# Antibody mutations against a YfcL family protein

The target, a YfcL family protein: MGSSMDFDQLVEQLETVFDEAVVSGTDDELFASGYLRGHFDLVVAQLEMAGETQPENIMPALREAVHKTRHELSPADQAHINNVIDKLALKATNGNAA

The starting antibody Fv, with heavy chain (HC) and light chain (LC) each numbered sequentially: VH: QVQLVQSGAEVKKPGASVKVSCKASGYTFTDYFLHWVRQAPGQGLEWMGYIFPLGGMTSYHQNFKDRVTMTRDTSISTAYMELSRLRSDDTAVYYCARQKEMKPNRFHLDIWGQGTTVTVSS VL: DIVMSQSPSSLSASVGDRVTITCKSSQSLSLSSLASHLLAWYQQKPGKSPKLLIYWASTRASGVPDRFSGSGSGTDFTLTISSLQPEDFATYYCQQDFGVVTFGQGTKLEIK

Predicted complex (target, then binder):
Amino acid sequence: MGSSMDFDQLVEQLETVFDEAVVSGTDDELFASGYLRGHFDLVVAQLEMAGETQPENIMPALREAVHKTRHELSPADQAHINNVIDKLALKATNGNAA
Amino acid sequence: QVQLVQSGAEVKKPGASVKVSCKASGYTFTDYFLHWVRQAPGQGLEWMGYIFPLGGMTSYHQNFKDRVTMTRDTSISTAYMELSRLRSDDTAVYYCARQKEMKPNRFHLDIWGQGTTVTVSS
Amino acid sequence: DIVMSQSPSSLSASVGDRVTITCKSSQSLSLSSLASHLLAWYQQKPGKSPKLLIYWASTRASGVPDRFSGSGSGTDFTLTISSLQPEDFATYYCQQDFGVVTFGQGTKLEIK
Repeated sequence: MGSSMDFDQLVEQLETVFDEAVVSGTDDELFASGYLRGHFDLVVAQLEMAGETQPENIMPALREAVHKTRHELSPADQAHINNVIDKLALKATNGNAA
Repeated sequence: QVQLVQSGAEVKKPGASVKVSCKASGYTFTDYFLHWVRQAPGQGLEWMGYIFPLGGMTSYHQNFKDRVTMTRDTSISTAYMELSRLRSDDTAVYYCARQKEMKPNRFHLDIWGQGTTVTVSS
Repeated sequence: DIVMSQSPSSLSASVGDRVTITCKSSQSLSLSSLASHLLAWYQQKPGKSPKLLIYWASTRASGVPDRFSGSGSGTDFTLTISSLQPEDFATYYCQQDFGVVTFGQGTKLEIK
């Protein structure tokens, strides 16, 4: 009874959230999405190097990466970033519905 | 020492594809984001996207997303940018450039390739 | 798209002059301290690739003469050349990252 979406498929689905922010996001969403995109790319690469390519590992690793750098961000920027994280989490949940 | 060396000039017809290579030396290729930037004759710099060589993850500017493919071969420390369905306004010098900081979100480009001229004419 | 507007588009100046080039974002950076640090300046001479001059708004890249300085924050940034030299003839670009990399349109500096 595994997920119907593998690691690579989930990565592709999550990328659509970043793409949408570039096209139609507010200034704050654009900043937050760019900030998250950099962390996301690094996290995905690190999980692959470690052989930890279960799709459920992506969102916790991303949240941890952002948590470790949170003090460089204002509370408002942290809130904007959390909003994008919520969109990513929703996309990940919907992808598993099949 | 640290350098990016690009493939030679290309002349293409509209509708064709071009693939530009960028070979890195003098640093650990997989540790740094690599960006592609182009410059049409007499114009400014236009960012196309990046690749992170360690996992091959890419991010493309929306203007190129449906026509560009960025790849790499880590065994020879080489990145590639392929642009398809070429138009005359794709005539430009294409640069690869290394992101100075290993950390995400530090998109300052400290090492640039010499540029590859792509001319698209009928 | 985010637009980085440089001013002036071109200028002519004499050796020894103090030159100031400004870069302004079309979008407000009202609340992000990270965004105020993500600005770079590049010099490009004819026929050459760009060269990084300033990063983090005010930090000189290695080998860049101290006559080049950067300042500013938020949406307004400045590159200053304190005493213009003949080799400073070039086009200058600012660059900021707001989720995508954005370059200014360039400032062409001609030496009289």

All structures and binding effects here are predicted rather than measured, so experiments could tell a different story.

## Round 1

What does LC V100L do to the starting design?

Predicted binding is essentially unchanged. In CDR-L3, LC Val100 rests against target Val22, whereas the longer leucine meets target Leu30. LC Phe98 also gains a contact with target Phe31 as LC Ala35 loses one. These hydrophobic exchanges appear to cancel out, and the starting design remains the running best.

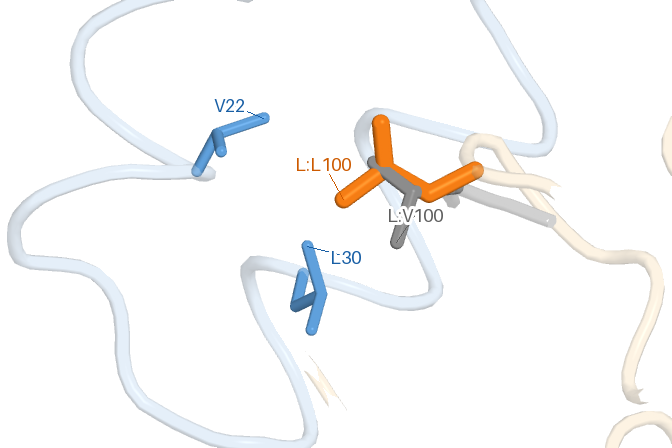
LC V100L with target Val22 and Leu30, showing the old side chain in gray, the new one in orange and target residues in blue. The close-ups each come from a single predicted structure, whose polar contacts are dashed; a bond that most other predictions lack is treated as absent in the text.

## Round 2

How does LC S32K, in CDR-L1, compare with the running best?

It ranks worse. LC Ser32 lies against target Phe31 and hydrogen-bonds to target Asp77. Lysine could in principle pair with that aspartate, but it may be too long for a site that suits a small hydroxyl. The variant cannot be placed reliably, so its contacts are unknown.

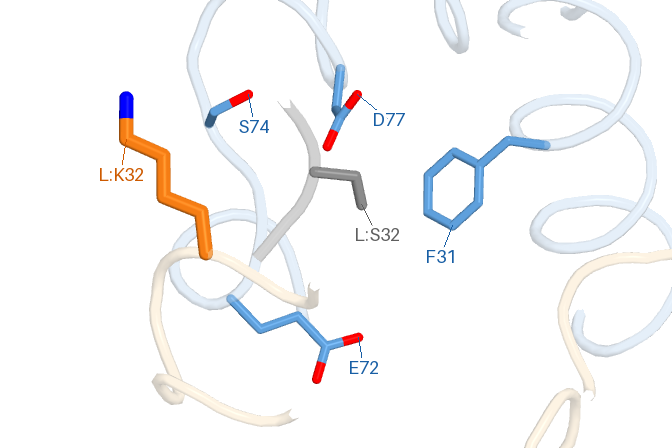
LC S32K laid onto the earlier design's pose, with target Phe31, Glu72, Ser74 and Asp77.

## Round 3

What follows from HC Y50N in CDR-H2?

Predicted binding is much weaker. HC Tyr50 both packs against target Asp41 and hydrogen-bonds to it. Asparagine can also donate hydrogen bonds, but probably lacks the reach and surface of the ring. No dependable pose is available to check this.

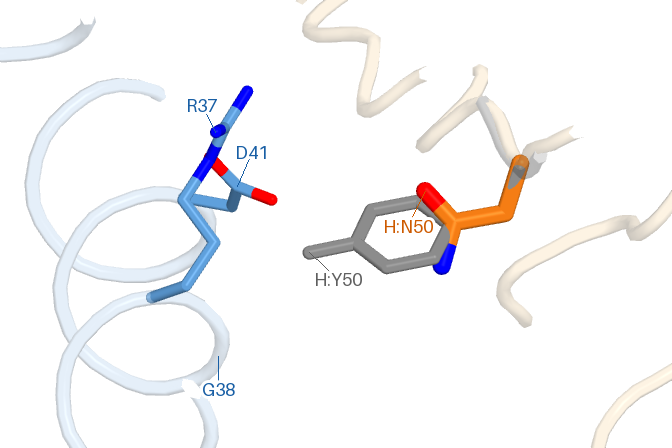
HC Y50N superimposed on the earlier design's pose, with target Arg37, Gly38 and Asp41.

## Round 4

How does the combination HC F52L/G55I/R106S fare?

It comes out behind in the prediction. In CDR-H2, HC Phe52 originally covers target Leu42 and Ala45, and HC Gly55 grazes target Ala45 and Glu48. In CDR-H3, HC Arg106 forms a salt bridge with target Glu72, which serine cannot make. The new pose is uncertain, and no single mutation can be blamed.

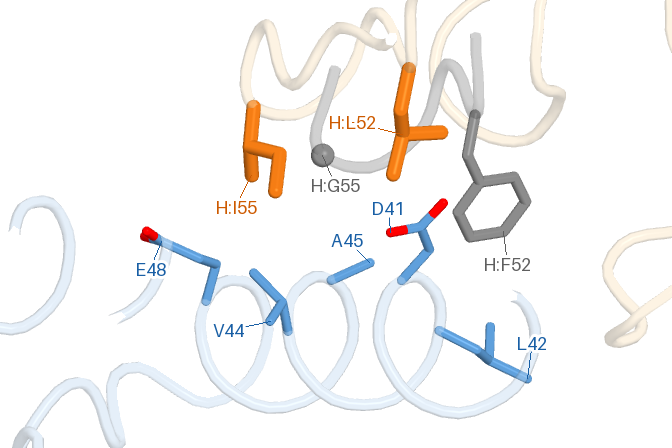
HC F52L/G55I with target Asp41, Leu42, Val44, Ala45 and Glu48.

## Round 5

What is the effect of HC F33Q in CDR-H1?

The mutation is predicted to be damaging. The ring of HC Phe33 packs against target Asp41, while glutamine only brushes it. A flexible polar side chain seems a poor substitute for a broad aromatic face, even beside a charged residue.

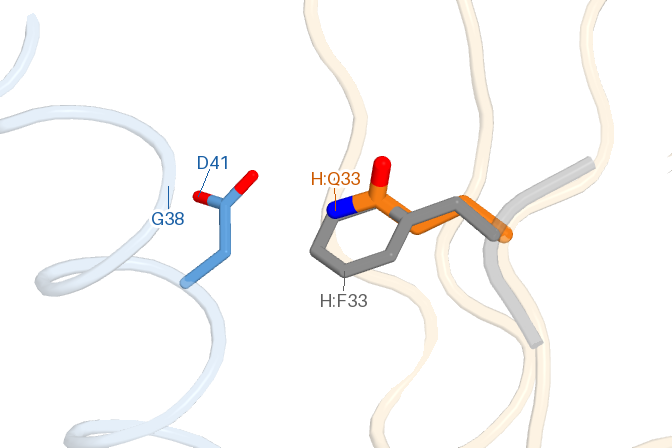
HC F33Q with target Gly38 and Asp41.

## Round 6

Where does HC R106N rank?

It ranks worse than the running best. The salt bridge from HC Arg106 to target Glu72 disappears, and the shorter, neutral asparagine finds no lasting partner. LC Ala35 also loses contact with target Phe31. This suggests that length and positive charge are useful at this CDR-H3 position.

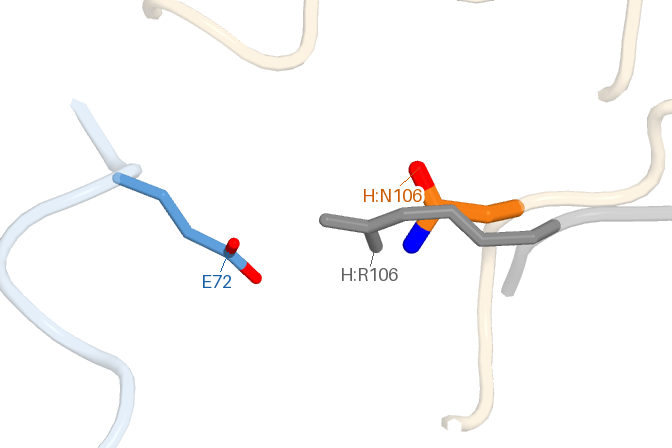
HC R106N with target Glu72.

## Round 7

How does HC L54V, in CDR-H2, affect the design?

Predicted binding is reduced. HC Leu54 sits against Ala45 and Met49, a nonpolar patch on a helical part of the target. Valine is also hydrophobic but is one carbon shorter and may not span the gap, although its placement is too uncertain to tell.

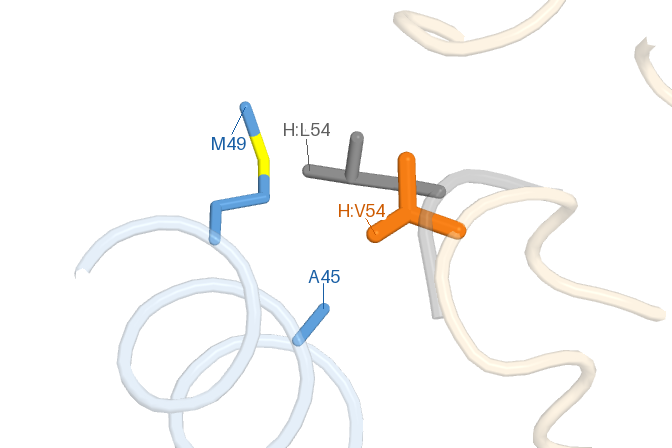
HC L54V with target Ala45 and Met49.

## Round 8

What happens with HC F33W?

Predicted binding is much stronger, and this variant becomes the running best. Where HC Phe33 simply packs against target Asp41, tryptophan hydrogen-bonds to it, and HC Phe52 gains a contact with the same aspartate. The indole offers both an NH donor and a larger aromatic surface. Since glutamine also carries a donor yet ranks worse, the ring probably matters.

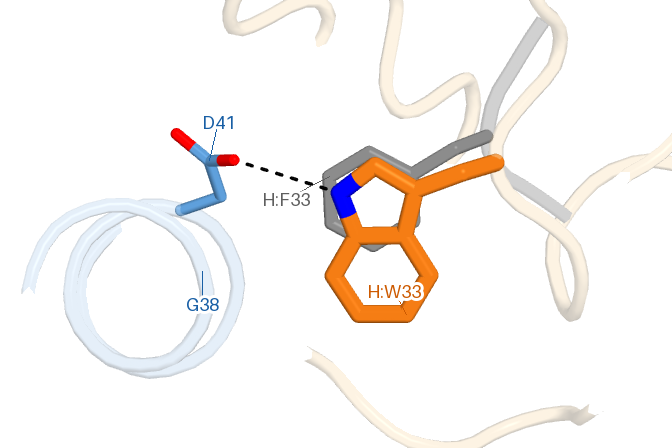
HC F33W with target Gly38 and Asp41.

## Round 9

With HC Trp33 in place, what does HC L54I/N105G/R106K do?

It ranks far worse. HC Ile54 retains the contacts with target Ala45 and Met49, HC Lys106 retains the salt bridge to target Glu72, and HC Trp33 adds packing against target Gly38. Glycine, however, gives up both the packing of HC Asn105 against target Tyr35 and its hydrogen bond to that residue's backbone. This loss, perhaps with a looser CDR-H3, is a plausible cause, but the mutation is not tested alone.

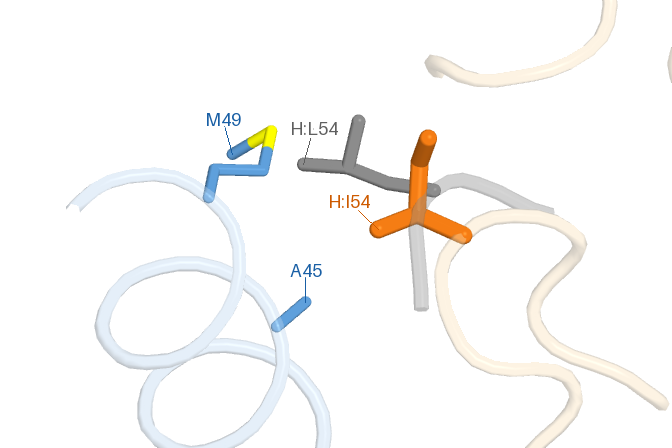
HC L54I with target Ala45 and Met49.

## Round 10

How does the design respond to LC S30F in CDR-L1?

The mutation is predicted to be severely damaging. LC Ser30 hydrogen-bonds to target Asp28, whereas phenylalanine makes no consistent contact. The pose shifts, removing the HC Trp33 hydrogen bond and HC Tyr50 packing at target Asp41, along with the contact between HC Leu54 and target Met49. Bulk at this small polar site apparently unsettles distant parts of the interface.

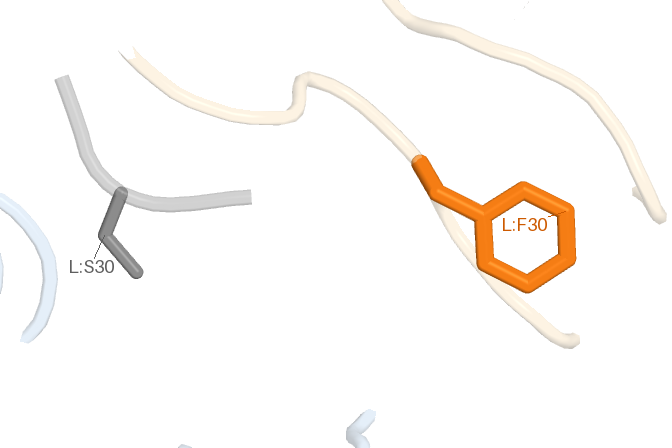
LC S30F with the old binder laid onto the new pose and no target residue near enough to draw.

## Round 11

What comes of HC M57R in CDR-H2?

Predicted binding is weaker. HC Met57 touches target Val11, Phe40, Asp41 and Val44. Arginine keeps the last two and forms salt bridges with target Glu15 and Glu48, while LC Leu31 gains contact with target Asp28. Yet target Asp41 loses its hydrogen bond from HC Trp33 and its packing with HC Tyr50. The new charge pairs may not repay these losses.

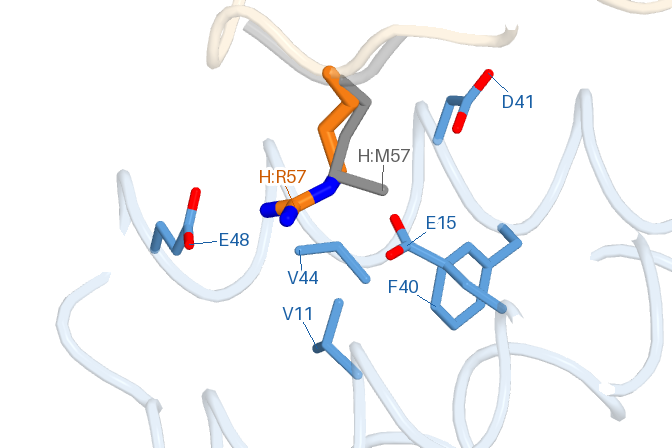
HC M57R with target Val11, Glu15, Phe40, Asp41, Val44 and Glu48.

## Round 12

How does HC F52I compare with the running best?

It comes out ahead in the prediction and is carried forward. HC Phe52 contacts target Asp41, Leu42 and Ala45, while isoleucine keeps only Asp41. HC Trp33 loses its hydrogen bond to target Asp41 but settles against target Gly38 and Leu42. Framework HC Lys65 gains packing with target Asp19, and HC Leu54 leaves target Ala45. The smaller side chain may give the tryptophan room to fit more closely.

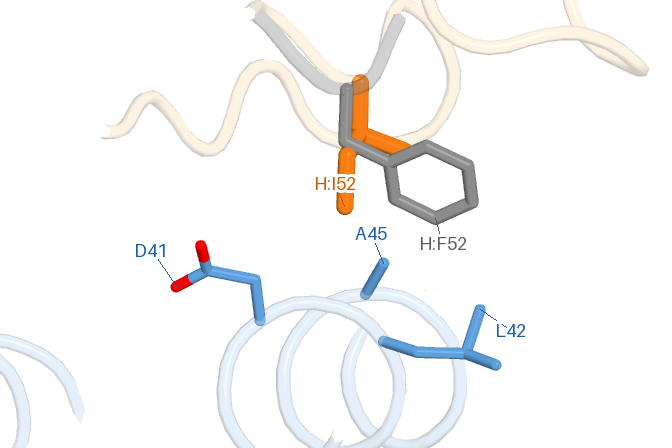
HC F52I with target Asp41, Leu42 and Ala45.

## Round 13

What does LC G99S do in CDR-L3?

It reduces predicted binding. LC Gly99 only skims target Phe31, Gly34 and Tyr35, and serine packs against target Gly34. The contacts do not explain the result, though the loop may need glycine's backbone freedom.

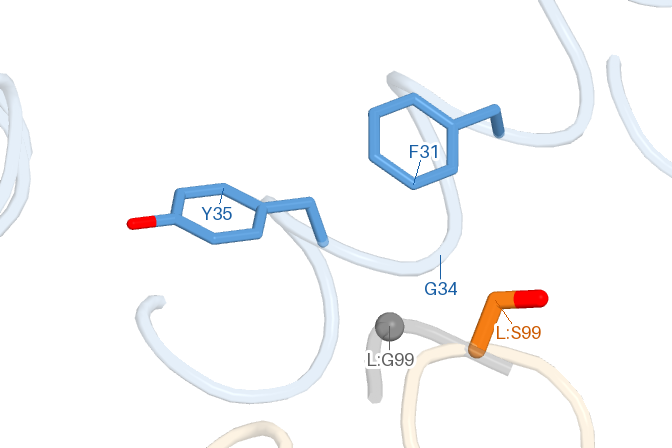
LC G99S with target Phe31, Gly34 and Tyr35.

## Round 14

What happens when HC M57R/N105T is combined with LC F98Y?

Predicted binding is improved, and all three mutations enter the running best. HC Arg57 gives up methionine's contact with target Phe40, still packs against target Asp41 and Val44, and forms salt bridges with target Glu15 and Asp41, despite lying near the positive target Arg37. HC Thr105 stays against target Tyr35 without asparagine's hydrogen bond. LC Tyr98 keeps target Phe31 but loses Tyr35, Glu72 and Leu73.

Elsewhere, LC Ser28 gains a backbone hydrogen bond to target Asp27, and LC Leu34 gains contact with target Phe31. HC Thr58 loses its backbone hydrogen bond to target Arg37, and HC Lys65 its packing with target Asp19. Arginine pairs differently than in round 11, so its value may depend on its neighbours, but no single mutation can take the credit.

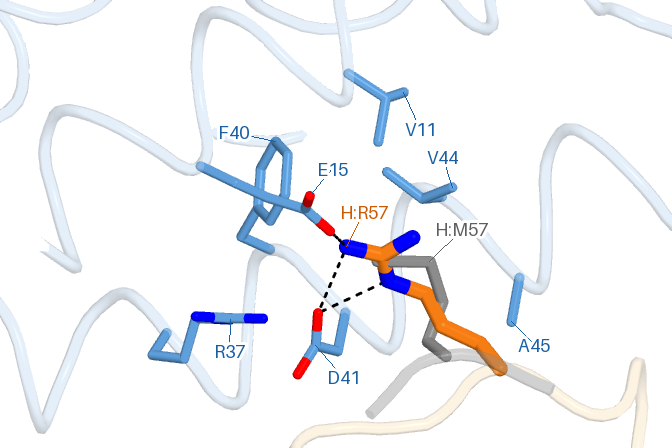
HC M57R with target Val11, Glu15, Arg37, Phe40, Asp41, Val44 and Ala45.

## Round 15

How does HC Y50S/R106E fare together with LC L34I?

The variant falls far behind in the prediction. HC Ser50 loses tyrosine's hold on target Asp41, and HC Glu106 puts a negative charge beside target Glu72 in place of a salt bridge. In CDR-L1, LC Ile34 keeps target Phe31, Tyr35 and Glu72 but misses Leu73. LC Ser33 gains contact with target Ser74, while HC Trp33 leaves target Leu42 and LC Ser28 loses its bond to target Asp27. Both HC mutations are likely contributors given rounds 3 and 6, though their shares cannot be separated.

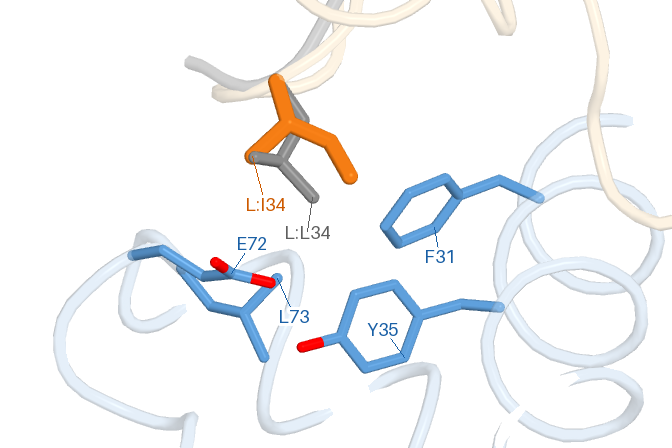
LC L34I with target Phe31, Tyr35, Glu72 and Leu73.

## Round 16

What is the effect of HC I52F?

It ranks far worse. Phenylalanine adds target Leu42 and Ala45 to isoleucine's contact with Asp41, while LC Ser28 loses its backbone hydrogen bond to target Asp27. As in round 12, the side chain that touches more ranks lower, perhaps because it crowds HC Trp33.

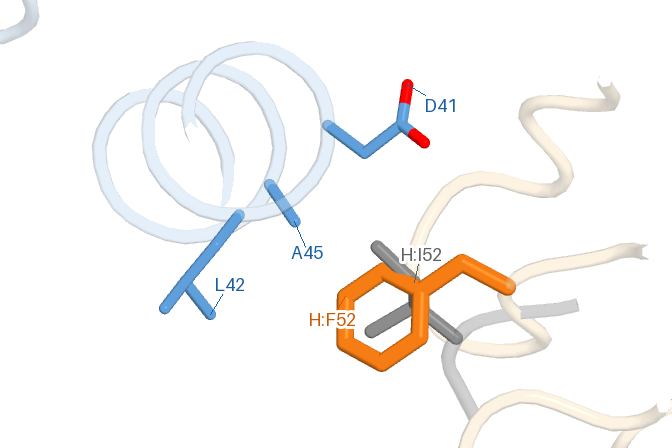
HC I52F with target Asp41, Leu42 and Ala45.

## Round 17

What does HC R57S do to the running best?

Predicted binding is much weaker. Serine still touches target Asp41 and hydrogen-bonds to its backbone, but the salt bridges to target Glu15 and Asp41 vanish, as does the packing against target Val44. In this setting, arginine's charge, reach or both appear important.

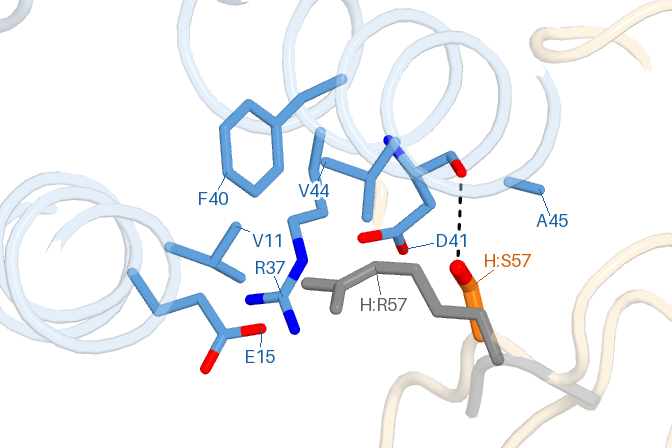
HC R57S with target Val11, Glu15, Arg37, Phe40, Asp41, Val44 and Ala45.

## What the predictions favor

The overall best design comes from round 14. It carries HC F33W/F52I/M57R/N105T and LC F98Y, ranks far better than the start, and has a confidently predicted interface.

Its sequence is: VH: QVQLVQSGAEVKKPGASVKVSCKASGYTFTDYWLHWVRQAPGQGLEWMGYIIPLGGRTSYHQNFKDRVTMTRDTSISTAYMELSRLRSDDTAVYYCARQKEMKPTRFHLDIWGQGTTVTVSS VL: DIVMSQSPSSLSASVGDRVTITCKSSQSLSLSSLASHLLAWYQQKPGKSPKLLIYWASTRASGVPDRFSGSGSGTDFTLTISSLQPEDFATYYCQQDYGVVTFGQGTKLEIK

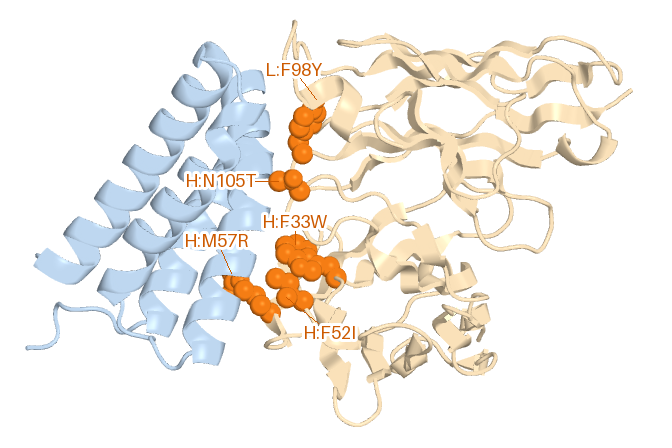
The whole final complex, with the target in pale blue, the binder in pale orange and side chains that differ from the start as orange spheres.

The predictions favor a binder that surrounds target Asp41 and its helical neighbours. That means tryptophan at HC 33 against target Gly38 and Leu42, a hydrogen-bonding tyrosine at HC 50 and, alongside that tryptophan, a compact isoleucine at HC 52. Leucine at HC 54 reaches target Met49. Arginine at HC 57 pairs with target Glu15 and Asp41 in the final setting, although it ranks below methionine in an earlier one.

Around target Phe31, Tyr35 and Glu72, the favored design has a positive side chain at HC 106, a residue at HC 105 that can pack against target Tyr35, and hydrophobic or aromatic side chains at LC 34 and LC 98. The predictions disfavor bulky replacements for the serines at LC 30 and LC 32, serine in place of LC Gly99, shortened side chains at HC 50, 54 and 57, and loss of the positive charge facing target Glu72.